An isoleucine wedged between a proline and a cysteine, offering both its side chain and its backbone to a partner, marked the binding site on this E3 ubiquitin-protein ligase from Forsythieae.

Target sequence: MEPDDDTVHPFTRILKMDGIRNYNVEQDVYYHIFKKGEEVIECDEEPANLVQVNIDFTFNLTLRTTHLGHNEPIVNEVEISEVSESISIKPEEFLCYNKTREIMYEVLRTWPILNSRRRNLIKNVFFTGKTIAKSMSLDKNLLHFQVDIKVIHRRIYNDTHVFEETMEQPTVERNHCNMVPASDSAIKSLKRNIIDDENNGVQSCMVCLDEFFKGSKVISMPCSHVFHSNCIKKWLITSHYCPICRFEMPTN

Starting minibinder, 63 residues: SNLYVNMSIEDLFDLIELLVMVYKEDGEPQIKEQIKDLVRILMRRGVFFDDFPEETREVFLKN

Folding the sequences together gives this model.
């Protein structure tokens, strides 16, 4: 028998071993919806049975990777920090599903929930909220409730290739490869340009990940990759490699 | 505290892949900003842009 609080809906985990892929991805979404309280707030006009709704959302993400191998699965998890947001839905908005959905979507669109799961969550929050609102004391006009969301993003690797590659290049050693600056003379010799029209195939600086615009001061590396002048100069003081392709600048 | 600073390179790649999957569904600009932040962290740790999966790189390139 399932718990009947309508708050946790674990999706069936699906382990998919696919000879074409080296991993499979699933997202499990759990949520708990509960009333925090009901109040009376002052209102210039007091239409009967109209309810304002305040919703507190919390979101927690867990990344789970499973590496299948010869003996036992290797499972790693990391829990991402909890994020909280609150919304207020006016009585006239709560009467309309589409209006309420739009308001909830403004919060939930920034969180890493796949769209089908997000649509179902919004629907369930609205209808649970309606059910709770029907049971409110008739003299109350403000409903508070909480939606706690937990997402587990699962990834399952066939790791005979991936595991060996990871072990051959441990992350600890990357500091030695990238922490040698380019020489001052090499940096000073770089070709400077100004973007003079819409960028023809060059759209973003890959140091800052922001787009170029007309008038941007840029530098072309000998490998032909283009960056904002300040971005690449700051990068080359730390690392003599092109940020994109590993082209090496001279060092001292 | 910023959890991303303490995450492994593998976990950061996994998080970016999730965000890219979500971004591809609806193009939400705030998801793209999260991808940017994480890509920057990995690049500061010595990951080169060409080392990211094609789907991640496509977020920042015109087709």
């Amino acid at each position: 028998m399932e718990p009947d609080d309508d708050t946790v809906h674990p999706f069936t985990r699906i382990l998919k071993m696919d000879g074409i892929r080296n991993y499979n991805v699933e997202q499990d979404v759990y949520y708990h919806i509960f009333k925090k309280g009901e109040e009376v707030i002052e209102c210039d006009e007091e239409p009967a049975n109209l309810v304002q709704v305040n919703i507190d959302f919390t979101f927690n993400l867990t990344l789970r990777t499973t590496h299948l191998g010869h003996n036992e699965p290797i499972v790693n998890e990391v829990e991402i920090s909890e994020v909280s947001e609150s919304i207020s839905i006016k009585p006239e908005e709560f009467l309309c599903y589409n209006k309420t959905r739009e308001i909830m979507y403004e919060v939930l669109r920034t969180w890493p929930i796949l769209n089908s799961r997000r649509r179902n969550l919004i629907k369930n929050v609205f209808f649970t909220g309606k059910t709770i609102a029907k049971s409110m004391s008739l003299d109350k006009n403000l409903l508070h409730f909480q939606v706690d969301i937990k997402v587990i993003h699962r990834r399952i690797y066939n790791d005979t290739h991936v595991f060996e590659e990871t072990m051959e290049q441990p992350t600890v050693e990357r500091n030695h490869c990238n922490m040698v600056p380019a020489s001052d003379s090499a940096i000073k010799s770089l070709k400077r340009n100004i973007i003079d029209d819409e960028n023809n195939g060059v759209q973003s600086c890959m140091v800052c990940l922001d787009e170029f615009f007309k008038g941007s001061k840029v530098i072309s590396m000998p490998c032909s990759h283009v960056f904002h002048s300040n971005c690449i100069k700051k990068w080359l003081i730390t690392s003599h490699y092109c940020p994109i392709c590993r082209f090496e600048m001279p060092t001292n | 505290s910023n959890l991303y600073v303490n995450m492994s390179i593998e976990d950061l790649f996994d998080l970016i892949e999730l965000l890219v999957m979500v971004y591809k569904e609806d193009g939400e600009p705030q998801i793209k900003e999260q991808i940017k932040d994480l890509v920057r962290i990995l690049m500061r740790r010595g990951v080169f842009f060409d080392d990211f999966p094609e789907e991640t790189r496509e977020v920042f390139l015109k087709n």

That residue, target Ile244, met the binder's loop after helix 3, while binder helix 2 lay across target Leu61, Leu63, Pro112 and His153. All structures were computer-generated, and effects on binding were predicted from them rather than measured.

The first mutant, E28L/K36W, replaced binder residues that formed salt bridges with target Arg109 and Asp210. It was expected to reduce affinity sharply relative to the start. Leu28 still touched Arg109 and Trp36 lay against target Met206 and Leu209, but both bridges were gone. The bulky indole may have fitted poorly, though neither replacement was tested alone.

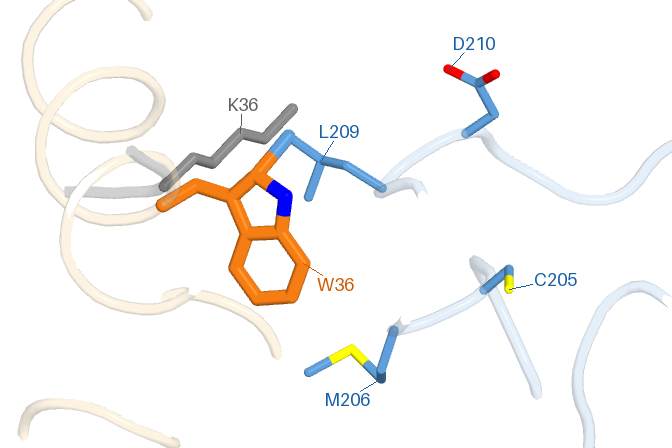
K36W beside target Met206, Leu209 and Asp210, with the old side chain gray, the new one orange and target residues blue. Here and below, any dashes link polar atoms that lie close in one sampled model; some don't hold up in repeat predictions, and the text doesn't count them.

M21L/K36S changed Met21, which rested on target Val25 and Leu114, and again the lysine paired with Asp210. A reduction in affinity was expected. Leu21 lost Leu114 and only grazed Val25 and target His153, while Ser36 kept Leu209 without the salt bridge. Branched leucine probably lacked methionine's reach.

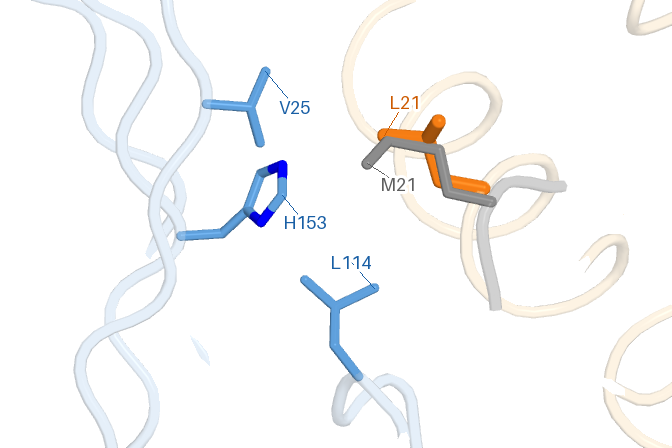
M21L near target Val25, Leu114 and His153.

In D14E/F48K, the outgoing Asp14 paired with target Arg155, and Phe48 nestled against target Tyr241, Cys242, Pro243 and Arg246. Expected affinity fell steeply. Glu14 traded its salt bridge for contacts with target Leu63 and Thr65. Lys48 lost the ring's packing and brought positive charge near Arg246, and neighboring backbone hydrogen bonds disappeared, suggesting that repulsion unseated the loop.

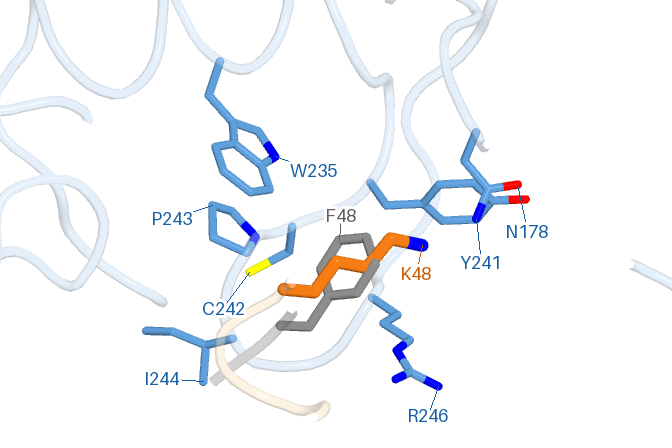
F48K near target Tyr241, Pro243 and Arg246.

M7F/R45Q/F48Y altered the same phenylalanine, along with Met7 on target Ile80 and Arg45, which brushed target Arg174. The mutant was expected to reduce affinity greatly. Tyr48 kept the ring's partners, Phe7 added target Val78 and Gln45 made scant contact, but the binder shifted position. The contacts alone did not explain the loss.

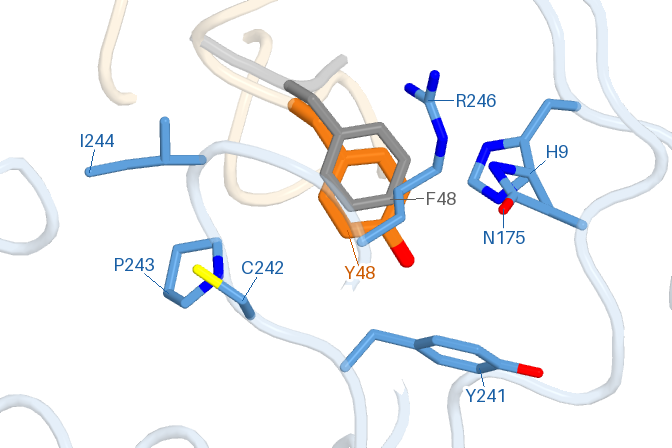
F48Y beside target Tyr241, Cys242, Pro243 and Arg246.

L18V/I31P/F49W involved Leu18 on target Leu61, Pro112 and His153, Ile31 on target Thr110, and Phe49 on target Met206 and Ile244. Affinity was expected to stay about the same, so the start remained the current lead. In a shifted pose, Val18 kept its partners, Pro31 lost contact and Trp49 added Leu209. Gains may have offset the cost of a proline in helix 3.

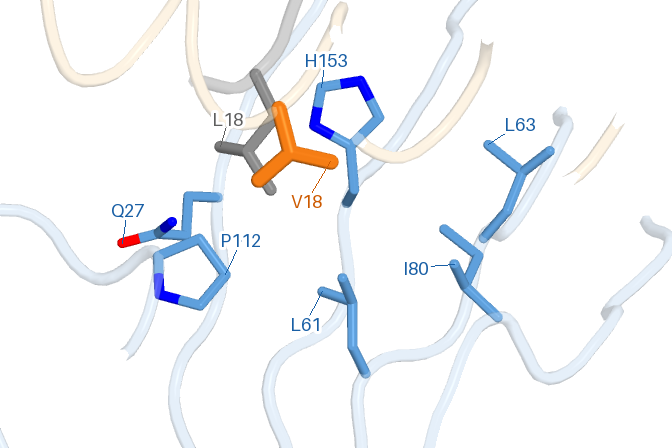
L18V among target Leu61, Pro112 and His153.

D14F/R40K replaced the aspartate paired with target Arg155 and an arginine that bonded to target Asp210 and the Cys208 backbone. It was expected to enhance affinity and became the current lead. Phe14 spread over target Leu63, Arg64, His153, Arg154 and Arg155, while Lys40 kept Cys208 but not Asp210. A ring covering the nonpolar parts of these strand residues plausibly outweighed the lost salt bridges, although Lys40 may have contributed.

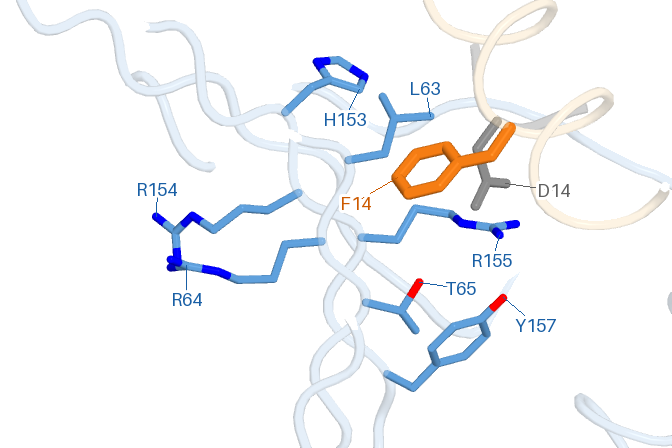
D14F against target Leu63, Arg64, His153, Arg154 and Arg155.

Next, L3N/E28W changed Leu3, which lay on target Ile80 and Ser81, and the glutamate paired with target Arg109. Expected affinity was essentially unchanged, and the mutant was set aside. Asn3 made no lasting contact, while Trp28 leaned on Arg109 and Thr110. Either the old contacts mattered little or the new packing compensated.

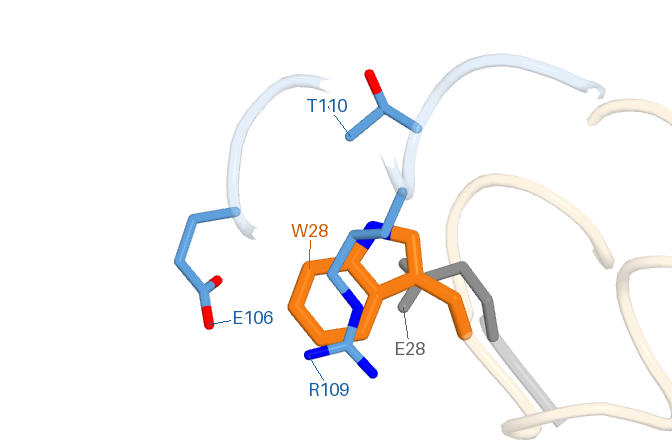
E28W near target Arg109 and Thr110.

L3E/E54K replaced that same helix 1 leucine and Glu54, a helix 4 residue with no stable target partner. This pair was expected to enhance affinity and was carried forward. Glu3 hydrogen-bonded to target Ser81, and binder Met7 gained Val78. The new polar bond was a likely reason, though Lys54, still out of contact, could have acted through overall charge.

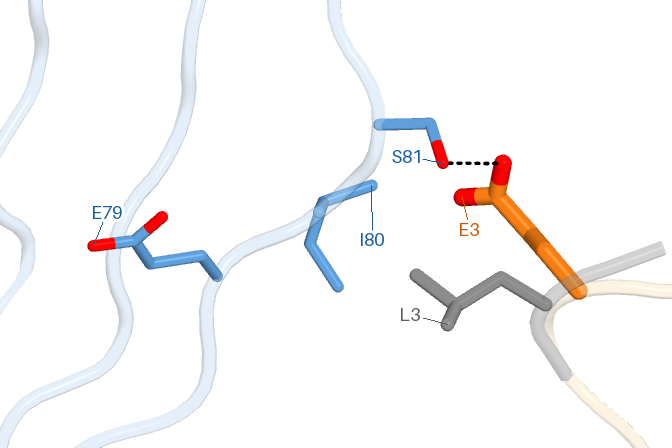
L3E beside target Glu79, Ile80 and Ser81.

F13Y/E17V/F49Y changed Phe13, which had no regular partner, Glu17, which hydrogen-bonded to target Tyr23, and Phe49 on target Met206 and Ile244. A large reduction in affinity was expected. Tyr13 reached target Gln169 and Pro170 and Tyr49 preserved the old contacts, but Val17 merely skimmed Val25. Losing the Tyr23 bond and placing valine in a helix were plausible costs.

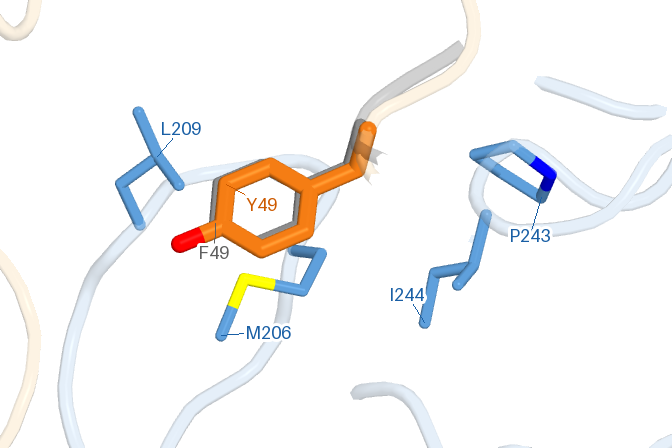
F49Y near target Met206, Pro243 and Ile244.

M21N/D26W removed Met21 from target Leu114 and His153, and Asp26 from its bonds with target Tyr105 and Arg118. The change was expected to reduce affinity. Asn21 held no contact, Trp26 simply rested on Tyr105, and the binder moved, its Glu25 leaving target Leu114 and Asn115. This end of helix 2 seemed to depend on nonpolar reach, polar anchoring or both.

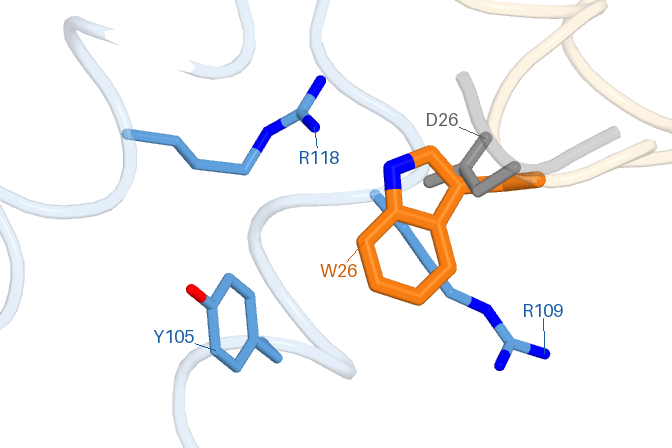
D26W beside target Tyr105, Arg109 and Arg118.

In helix 3, K36F/K40M replaced the lysines that engaged target Cys208, Leu209 and Asp210. No appreciable change in affinity was expected, and the current lead stood. Phe36 covered target Val207 through Leu209, and Met40 found target Trp235. Nonpolar packing apparently made up for the polar bonds, so the Asp210 bridge did not look essential.

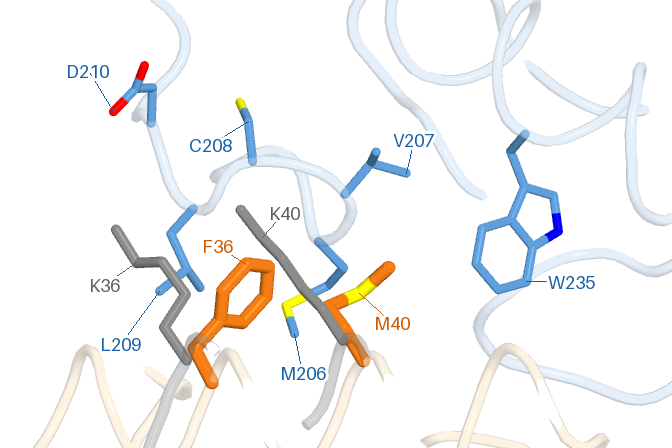
K36F/K40M near target Val207, Cys208, Leu209, Asp210 and Trp235.

L18I/K40R exchanged the leucine on target Leu61, Pro112 and His153 for its isomer and returned the lysine on target Cys208 to arginine. Expected affinity dropped. Ile18 lost Leu61, and Arg40 kept the backbone bond to Cys208 without the packing. Since valine had retained Leu61 in a neutral mutant, that contact may have mattered, though the reversion could also have been responsible.

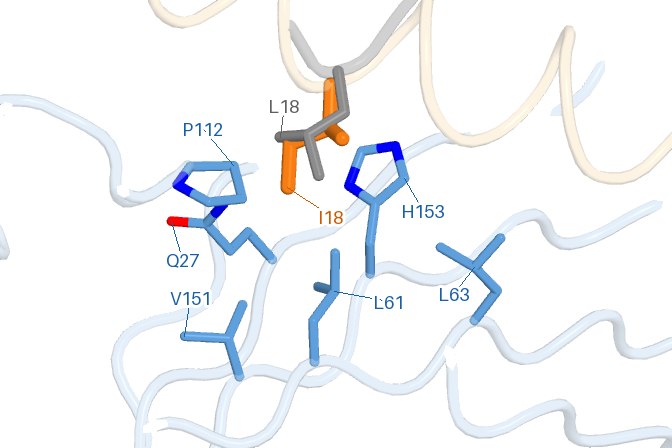
L18I among target Leu61, Pro112 and His153.

E28A/L38A/L61E changed the glutamate paired with target Arg109, a leucine without persistent target contact, and the binder's own Leu61, which grazed target Met206. Enhanced affinity was expected, making this the current lead. Ala28 still touched Arg109, which now bonded to binder Asp26, and binder Ile31 gained target Trp111. Ala38 and Glu61 added no contacts. A small residue at 28 may have freed Arg109 to pair with Asp26, but its effect was not isolated.

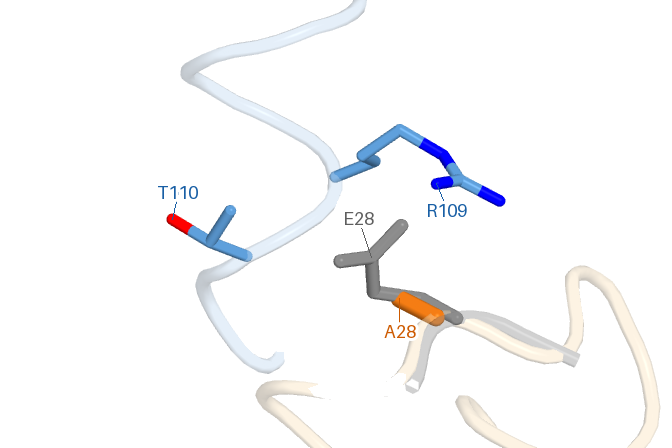
E28A beside target Arg109 and Thr110.

L18N/D50L replaced Leu18 in its largely nonpolar pocket and Asp50, which bonded backbone to backbone with target Ile244. It was expected to reduce affinity severely. Leu50 kept that bond and added target Cys245. Asn18 hydrogen-bonded to target Gln27 and His153 but left target Leu61 and Pro112, and the binder shifted, losing its hold on Ser81. The amide's bonds probably could not repay the lost hydrophobic packing.

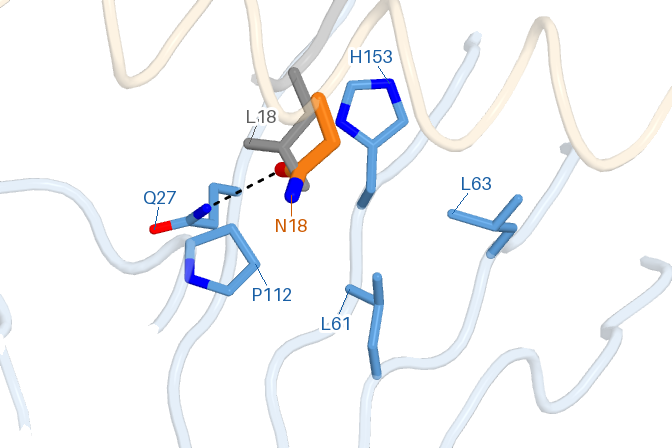
L18N among target Gln27, Leu61, Pro112 and His153.

F14A/A28Q/R45M altered Phe14 on the target strands, Ala28 on target Arg109, and Arg45, by now against target His176. The expected effect was lower affinity. Gln28 gained hydrogen bonds to Tyr105 and Arg109, but Ala14 touched only Arg155 and Met45 lost His176. Uncovering the strand surface was a likely contributor.

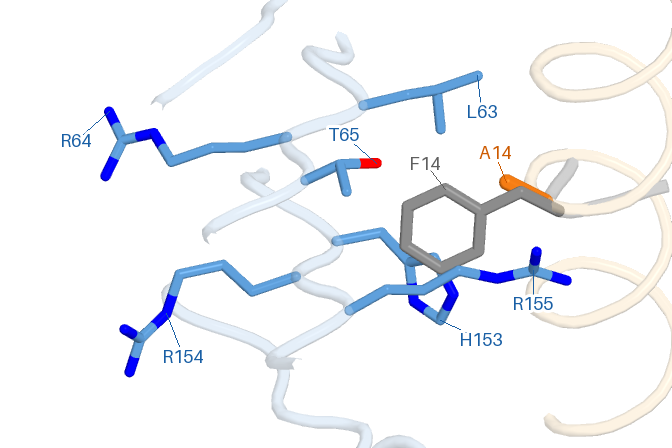
F14A near target Leu63, His153, Arg154 and Arg155.

M7W/F14V/D26Q replaced that ring again, together with Met7 on target Val78 and Ile80 and Asp26, bonded to target Tyr105, Arg109 and Arg118. Affinity was expected to fall far below that of the current lead. As the pose changed, Trp7 lay on Ile80 and Ser81, Val14 reached only Leu63, and Gln26 hydrogen-bonded to Asn115 and Arg118 without salt bridges. Losing both aromatic coverage and the acidic anchor probably compounded the damage.

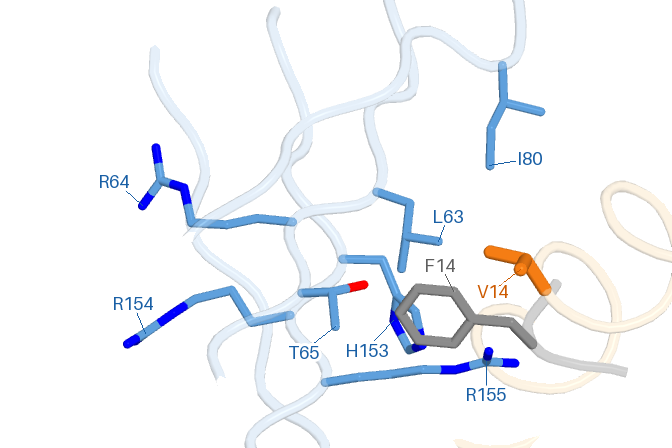
F14V near target Leu63, His153 and Arg155.

The best design overall carried L3E/D14F/E28A/L38A/R40K/E54K/L61E. Together these replacements were expected to enhance affinity greatly over the start, and the interface was modelled with confidence.

Final sequence: SNEYVNMSIEDLFFLIELLVMVYKEDGAPQIKEQIKDAVKILMRRGVFFDDFPKETREVFEKN

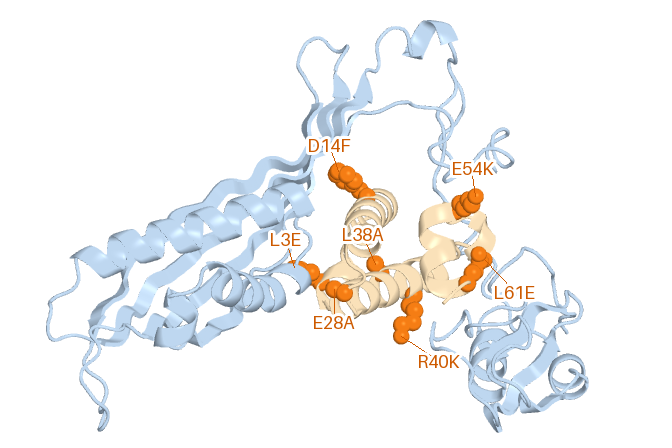
The final complex, with the target pale blue, the binder pale orange and side chains that differ from the start as orange spheres.

Along helix 2, the predictions favored an aromatic ring at binder position 14 over target Leu63 and His153 through Arg155, leucine at 18 reaching target Leu61 and Pro112, and methionine at 21 for target Leu114. Acidic binder residues framed this core: Glu3 at target Ser81, Glu17 at target Tyr23, and Asp26 among target Tyr105, Arg109 and Arg118, with a small Ala28 nearby. At the cysteine-rich patch, they favored binder Phe48 and Phe49 in a loop whose backbone paired with target Pro243 and Ile244. Binder positions 36 and 40 accepted either lysines or a nonpolar pair.

Mutants that shrank Phe14, made position 18 polar, replaced Met21, removed the charge at 17 or 26, or put lysine or tyrosine at 48 all had lower predicted affinity. Each carried other replacements too, so these were changes to avoid provisionally, with their individual costs unknown.